Biochemist: We start with a 93-residue minibinder against shikimate dehydrogenase from Enterobacterales.

The target: MNNLYEKKIYAVFGNPISHSKSPEIHNFFYKLYNLNQKYIKIHLSKKNFLKNISFFFKRGGKGANITLPFKEKVFSLCHEITNRAKIAGSINTLKLFENETILGDNTDGIGFLSDLLLKKIVKRKFNILIIGAGGAARGIIYPLLKFGCNIFITNRTFNKAKILSKEFQNFGNIESITLKNLNQMKFNIIVNATSAGIFNNIPLIPENIIRKETICYDMFYKEKNTNFMKFCKNFGSNKVFNGIGMLVNQAAHSFFLWNNIFPNVKKTIKFLTKKKIKKNNKSLKY

The starting design: MPPPPRFVFKMSVYELLFDIFLFILSQVGPGEDIDVEELLEFLGGDDLTVDLDVEKEKDDDDDDDDDDDGIFKFKVEVKHDGEWEEFNFILFF

Predicted structure:
Amino acid sequence: MNNLYEKKIYAVFGNPISHSKSPEIHNFFYKLYNLNQKYIKIHLSKKNFLKNISFFFKRGGKGANITLPFKEKVFSLCHEITNRAKIAGSINTLKLFENETILGDNTDGIGFLSDLLLKKIVKRKFNILIIGAGGAARGIIYPLLKFGCNIFITNRTFNKAKILSKEFQNFGNIESITLKNLNQMKFNIIVNATSAGIFNNIPLIPENIIRKETICYDMFYKEKNTNFMKFCKNFGSNKVFNGIGMLVNQAAHSFFLWNNIFPNVKKTIKFLTKKKIKKNNKSLKY
Amino acid sequence: MPPPPRFVFKMSVYELLFDIFLFILSQVGPGEDIDVEELLEFLGGDDLTVDLDVEKEKDDDDDDDDDDDGIFKFKVEVKHDGEWEEFNFILFF
Repeated sequence: MNNLYEKKIYAVFGNPISHSKSPEIHNFFYKLYNLNQKYIKIHLSKKNFLKNISFFFKRGGKGANITLPFKEKVFSLCHEITNRAKIAGSINTLKLFENETILGDNTDGIGFLSDLLLKKIVKRKFNILIIGAGGAARGIIYPLLKFGCNIFITNRTFNKAKILSKEFQNFGNIESITLKNLNQMKFNIIVNATSAGIFNNIPLIPENIIRKETICYDMFYKEKNTNFMKFCKNFGSNKVFNGIGMLVNQAAHSFFLWNNIFPNVKKTIKFLTKKKIKKNNKSLKY
Repeated sequence: MPPPPRFVFKMSVYELLFDIFLFILSQVGPGEDIDVEELLEFLGGDDLTVDLDVEKEKDDDDDDDDDDDGIFKFKVEVKHDGEWEEFNFILFF
């Protein structure tokens, strides 16, 4: 009887957490499919975070997303971990089963790949340049290799690209490439996985690798074009994307894990974009 | 303590379903048909069946004036300890 009136509770944990878009996205999924669920954000102390996540589940939480800086630090909470999360070395999703066992998963990489597939802009054997060798780059490598793409890692600190590519070499065709050698290659997709967009900088790549048909994808999202997007458009690409598709698709994969429903990503992106325009107009009247 | 056998079994199904999802999604690309027989051969084993139903929903939804939406409903049956267990999934594309 009590279960008929109680919502299933989900959360995103991070520090900081105030700017997370995950509650907006997941609550829209619940609306689309008339689910009695709630998604909240929880700020974690960098101390005692494992206990606080465990307490959430003990109090009836059903699943959670994990964001910075805890994604590499929550493995010990999990009784089982998906293969893709083990390989990524990072967990962004937790699921609680009825027997109180916890599954850890990572949906960042399959979220990115799903966005490319749904847009119909990736094929097997595509050459993909990833700019950056940090956690964002690491998170997308395995699903792209498993799908059958060839990956080239470049980074300002070349040794980091070398280490990252070597770590994944047993999963498919991956290699590091120096910035000076980039102009000797043609890439189907160029992915910005650096924080350079946060500081309004662009990656140091030669413009002559950008062609009309080159797909340019910035993993970061903001309301206006990022500097990487502007750079790629200026040098000729007409296929330039930001990270909103990956953001919604990674959430959709967590939702799929929890509910066995892969939600309509296209409608959700449309809602997020339309809602921002409406909110801005309302602010101008005051 | 090791997790109960039924939990370990459900985990292997979820791993399998992620692979099925990516296989199906890669087959909806331009000029490609879904080859369910090839998928089943890749997955292997006599303890598994996959039934895929593809539905195109467009015309009688008063609330929705959007593009072509594909609805992929699939049923996975997995045999464990002499019993078959059914899992149902819906993908909205």

How does it sit?

Structural biologist: Every structure here is computed, and every effect comes from comparing models rather than from measurement. The binder's first helix lies along the target. Its F7, M11 and Y14 cover a patch around target E80, F97 and L103, while its F21, L22 and L25 reach target H253, L113 and L117, respectively. Binder D19 forms a salt bridge with target K146. The binder's last strand, F89 to F93, runs beside target N260 to N264, joined to that loop by backbone hydrogen bonds.

Biochemist: Call the best design at each point the parent. How does a candidate with S26→E and I90→T fare against it?

Structural biologist: It is predicted to fare better, and becomes the parent. On the helix, E26 keeps serine's contact with target F147 and adds a salt bridge to target R124. On the strand, T90 keeps the backbone bonds to target N260 and F262. The new charge pair is a plausible cause, but the replacements come together, so neither can take the credit.

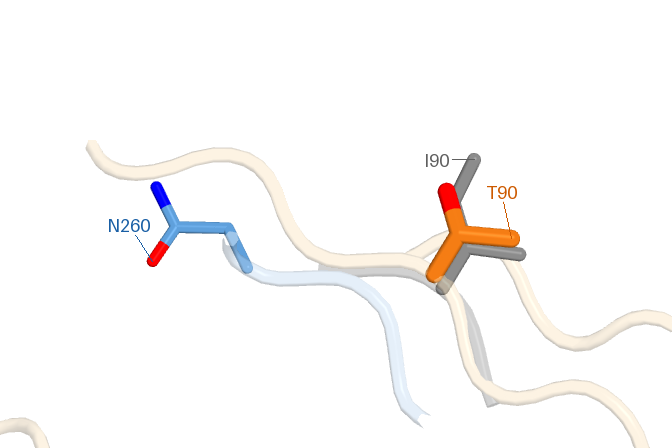
I90→T beside target N260, with the old side chain gray, the new one orange and the target's residues blue. Dashes in these pictures mark polar contacts in a single prediction; the description keeps to bonds found in a majority of the models.

Biochemist: Suppose F18→E is introduced. What happens to binding?

Structural biologist: Probably little change in the model, so the parent stays. In mid-helix, F18 rests against target I110, L113 and H253. Glutamate instead forms salt bridges with target R84 and K146, which may repay the lost packing.

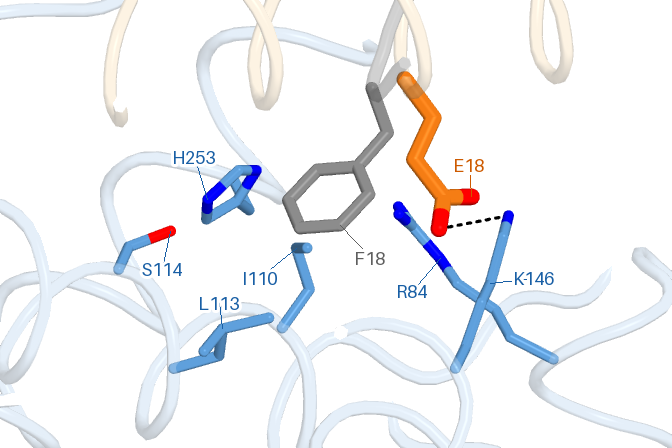
F18→E among target R84, I110, L113, K146 and H253.

Biochemist: Does P4→H with F7→L retain, exceed or fall short of the parent's binding?

Structural biologist: It exceeds it in the prediction, and both are carried forward. Binder position 4, in the loop before the helix, moves from target N99 to H79 and T101. L7 keeps the ring's contacts with target E80 and F97 and trades L103 for H79. The pair may fit this patch more snugly, though their shares cannot be separated.

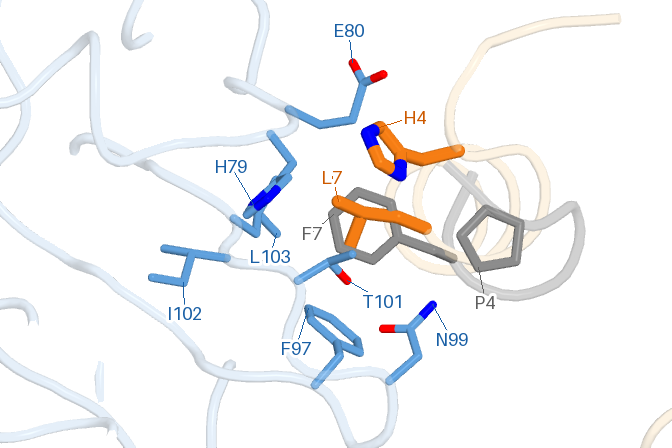
P4→H and F7→L near target H79, E80, F97 and T101.

Biochemist: Could F21→A give a tighter hold?

Structural biologist: No, the modelled hold stays similar, and the parent stands. This helix phenylalanine touches target S114, H253 and F262, whereas alanine only grazes target F256. Apparently the ring contributes less than its contacts suggest.

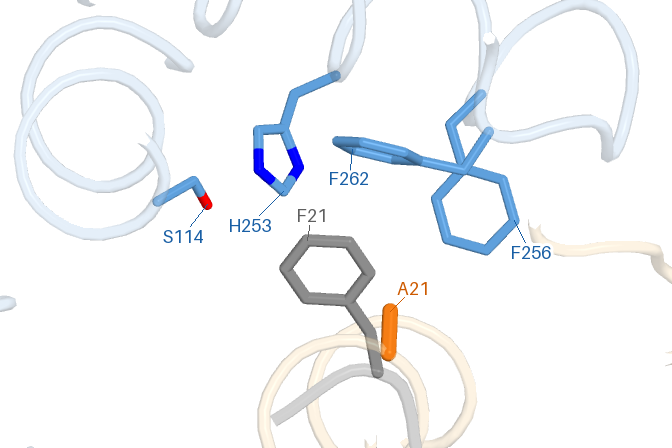
F21→A with target S114, H253, F256 and F262.

Biochemist: Would you rate L7→Y with L25→M positive, negative or null for affinity?

Structural biologist: Negative, as predicted, so neither is kept. Tyrosine finds no stable partner where leucine meets target H79, E80 and F97, and nearby binder residues H4, V8 and K10 lose contacts too. Farther along the helix, M25 touches target L117 and L118 just as leucine does. That points toward position 7 without isolating it.

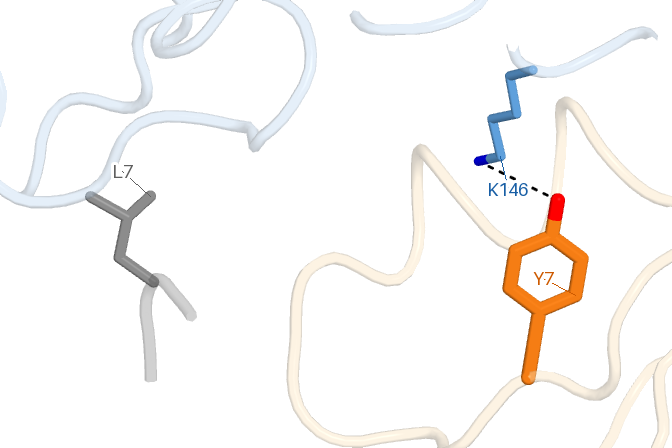
L7→Y, with the old binder laid onto the new pose and target K146 drawn.

Biochemist: How does F21→H compare with the parent?

Structural biologist: It fares better in the model and is carried forward. Histidine, smaller and more polar, keeps target F262 but gives up S114 and H253. Binder Y14 regains a hydrogen bond to target K95, yet that also happens with alanine at 21, so the contacts do not explain the gain.

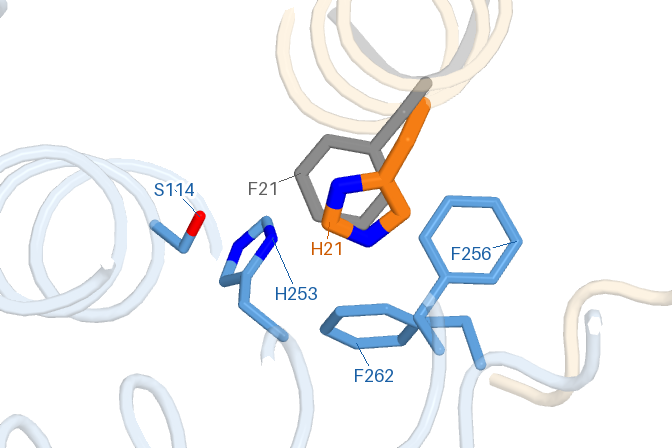
F21→H with target S114, H253, F256 and F262.

Biochemist: Suppose D69→I and F87→V go in together. What follows?

Structural biologist: Little change in expected binding, and neither stays. On the binder's second strand, I69 swaps a faint contact with target K266 for packing against N264. On the third, V87 just brushes target N260, where phenylalanine has no lasting contact. Both positions seem peripheral.

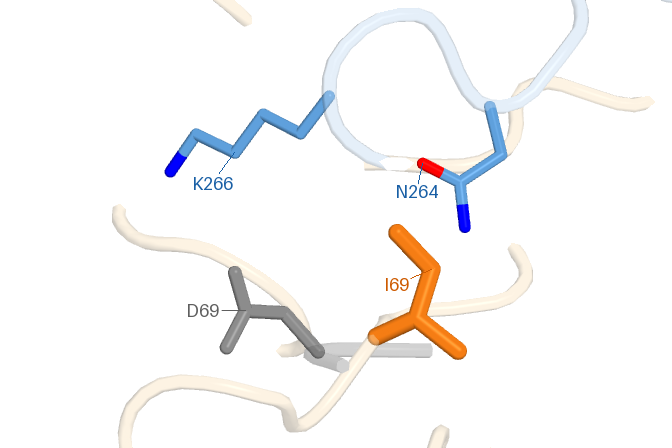
D69→I near target N264 and K266.

Biochemist: Does E26→D with D68→N exceed the parent's binding, retain it or fall short?

Structural biologist: It is predicted to retain it, leaving the parent unchanged. Aspartate is shorter than glutamate but still pairs with target R124 and lies against L117 and F147, so either acid appears to serve. Binder loop position 68 has no steady partner either way.

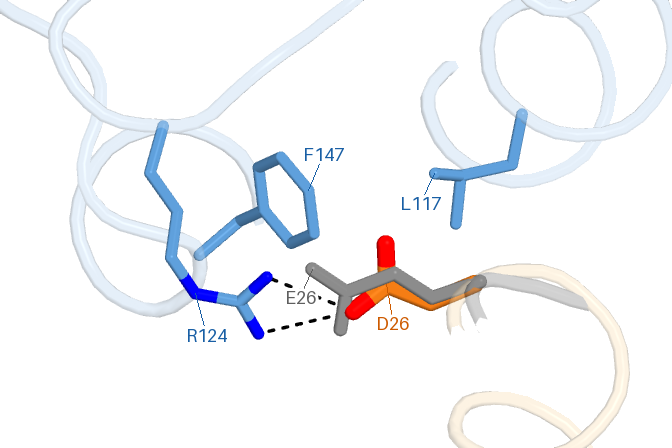
E26→D with target L117, R124 and F147.

Biochemist: Could L7→K tighten the binder's grip?

Structural biologist: No, the computed grip is looser, so leucine stays. Lysine touches target E80 and T101 but leaves H79 and F97, and forms no salt bridge with E80. The pose shifts, and binder H4 and V8 lose their contacts. A charged tip seems a poor substitute for leucine's compact, nonpolar branch.

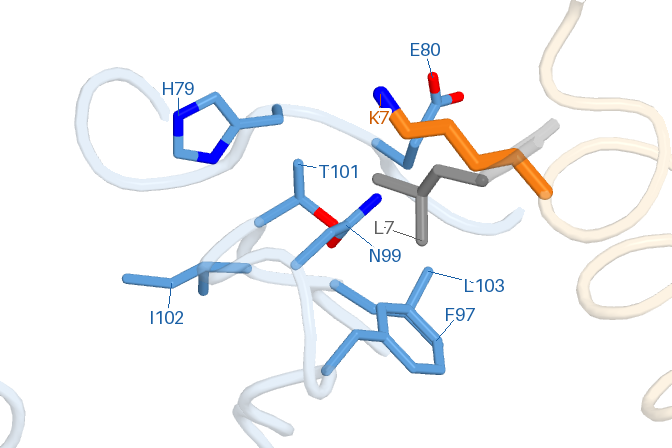
L7→K near target H79, E80, F97 and T101.

Biochemist: Is G29→V positive, negative or null for affinity?

Structural biologist: Most likely null, by the prediction, and it is not kept. In this loop after the first helix, neither residue settles against the target. Binder F18 changes partners, with no evident benefit.

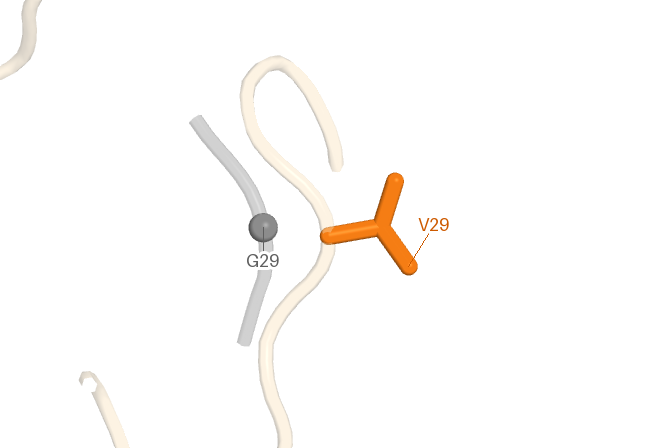
G29→V, with no target residue close enough to be drawn.

Biochemist: How does the D19→Q candidate fare?

Structural biologist: About equally in the model, so D19 remains. Neutral glutamine loses the salt bridge to target K146 and hardly reaches it. Meanwhile binder E15, a helical turn away, gains a bridge to target R84, which may compensate.

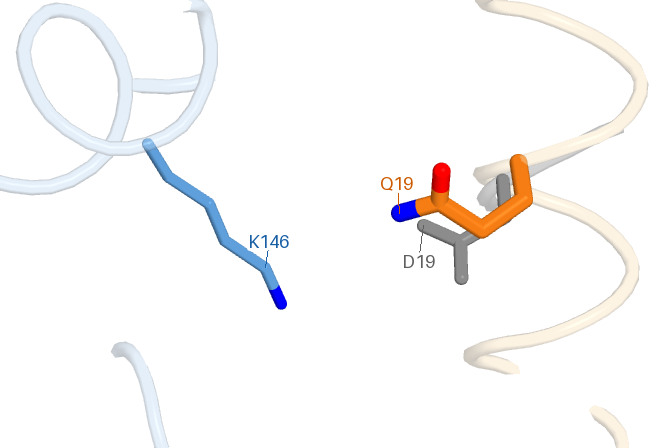
D19→Q beside target K146.

Biochemist: What would happen to binding with D19→E and L22→V?

Structural biologist: It is expected to weaken, and both are dropped. E19 preserves the bridge to target K146. V22 leaves target L113, leucine's partner, for L117 and F147. Valine is shorter and less suited to a helix, which could account for the loss, although the longer acid may share the blame.

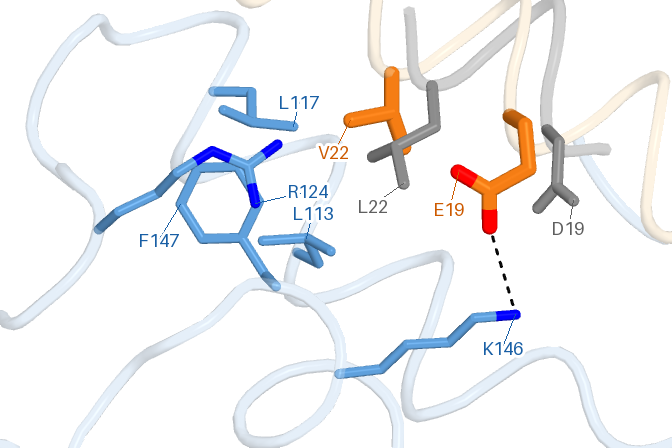
L22→V and D19→E with target L113, L117, K146 and F147.

Biochemist: With F18→L and F42→A, does binding match the parent's, exceed it or fall short?

Structural biologist: Predicted binding matches it, and the parent stands. F18, which in this parent lies against target R84 and F256, gives way to a leucine on target I110, so a smaller nonpolar group seems acceptable. On the second helix, A42 loses only a glancing contact with target R124.

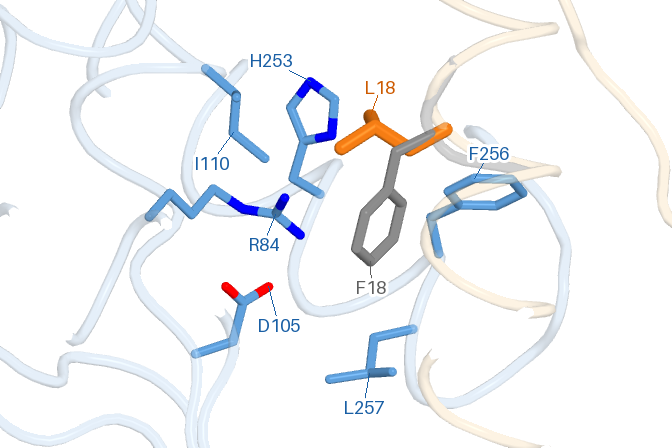
F18→L among target R84, D105, I110 and F256.

Biochemist: Could K10→L with D59→G make the hold tighter?

Structural biologist: No, the modelled hold is similar, so neither is adopted. Leucine at helix position 10 leans on target F97 as lysine does. Glycine removes a salt bridge from the binder's acidic loop to target K267. That bridge may be worth little, or leucine may offset its loss.

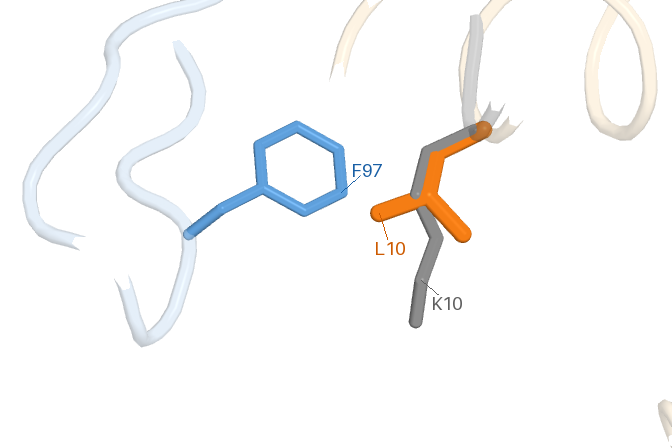
K10→L beside target F97.

Biochemist: How would you rate M11→F with F18→K for affinity?

Structural biologist: Strongly negative in the prediction, and both are discarded. F11 keeps methionine's contacts with target T82 and L103. K18 trades packing on target R84 and F256 for I110, and brings its positive charge close to target R84 and K146. Repulsion would fit the tolerance for glutamate and leucine here, but the bulkier ring at 11 could contribute.

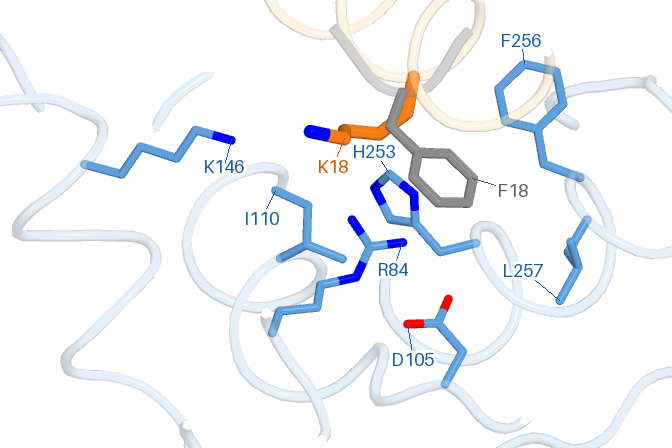
F18→K among target R84, I110, K146 and F256.

Biochemist: How does L7→S with T90→D fare against the parent?

Structural biologist: It is predicted to fare worse, so the parent stays. Serine keeps target E80 and hydrogen-bonds to N99 and T101, but loses H79 and F97. D90 preserves the backbone bonds to target N260 and F262. Polar bonds may not repay leucine's packing, though a cost from the new charge at 90 remains possible.

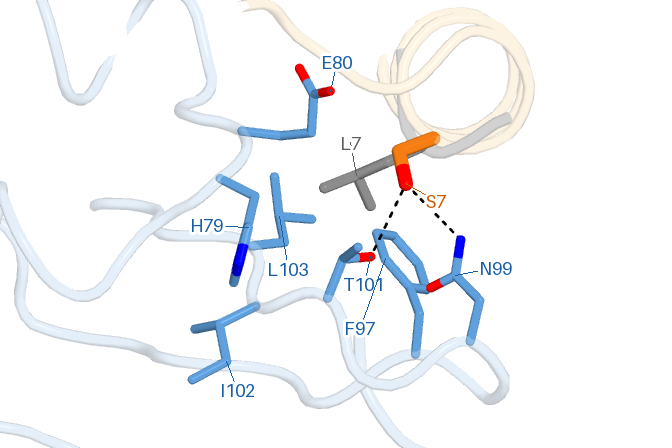
L7→S near target H79, E80, F97, N99 and T101.

Biochemist: Suppose D60→P is introduced. What becomes of binding?

Structural biologist: Hardly any change is expected, and it is not kept. Proline restricts the backbone, but neither it nor aspartate makes lasting contact with the target from this loop position.

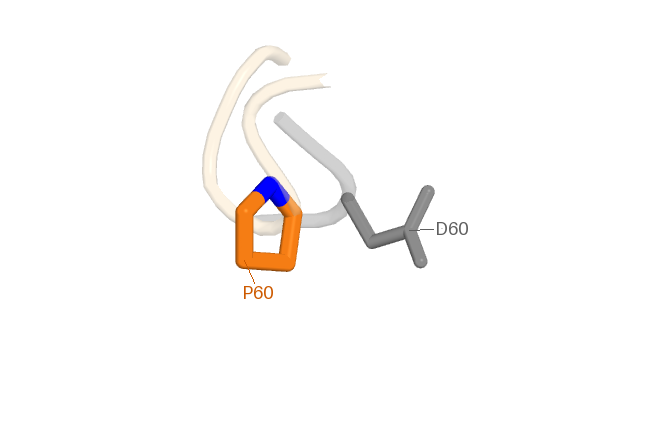
D60→P, with no target residue near enough to be drawn.

Biochemist: Which design is best overall?

Structural biologist: The one carrying P4→H, F7→L, F21→H, S26→E and I90→T. It is predicted to bind far better than the start, with a confidently modelled interface.

Its sequence: MPPHPRLVFKMSVYELLFDIHLFILEQVGPGEDIDVEELLEFLGGDDLTVDLDVEKEKDDDDDDDDDDDGIFKFKVEVKHDGEWEEFNFTLFF

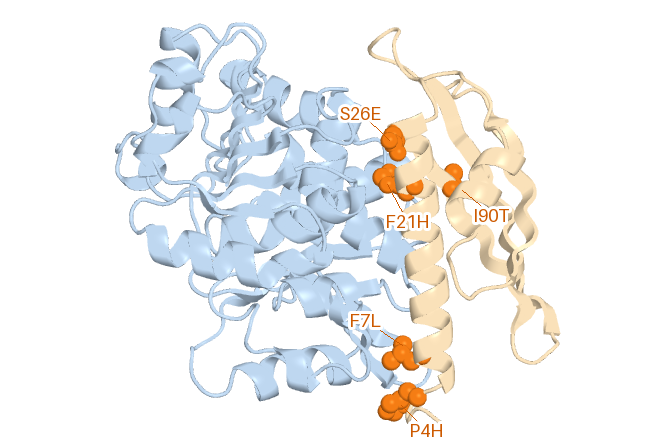
The whole final complex, target pale blue and binder pale orange, with side chains that differ from the start as orange spheres.

Biochemist: So what does this target want from a binder?

Structural biologist: The predictions favor a helix with a largely nonpolar face, carried by binder positions 7, 11, 14, 22 and 25, alongside a strand that pairs its backbone with target N260 and F262 and packs through binder F89, L91 and F92. They favor leucine at 7 with histidine at 4, near target H79, and histidine at 21 against target F262. An acid of either length suits position 26, opposite target R124. Position 18 accepts nonpolar or acidic side chains, while the changes at loop positions 29, 59, 60 and 68 make little difference.

The predictions disfavor lysine at 7. With less certainty, since each comes paired with another replacement, they also disfavor tyrosine or serine at 7, valine at 22 and especially a positive charge at 18, close to target R84 and K146.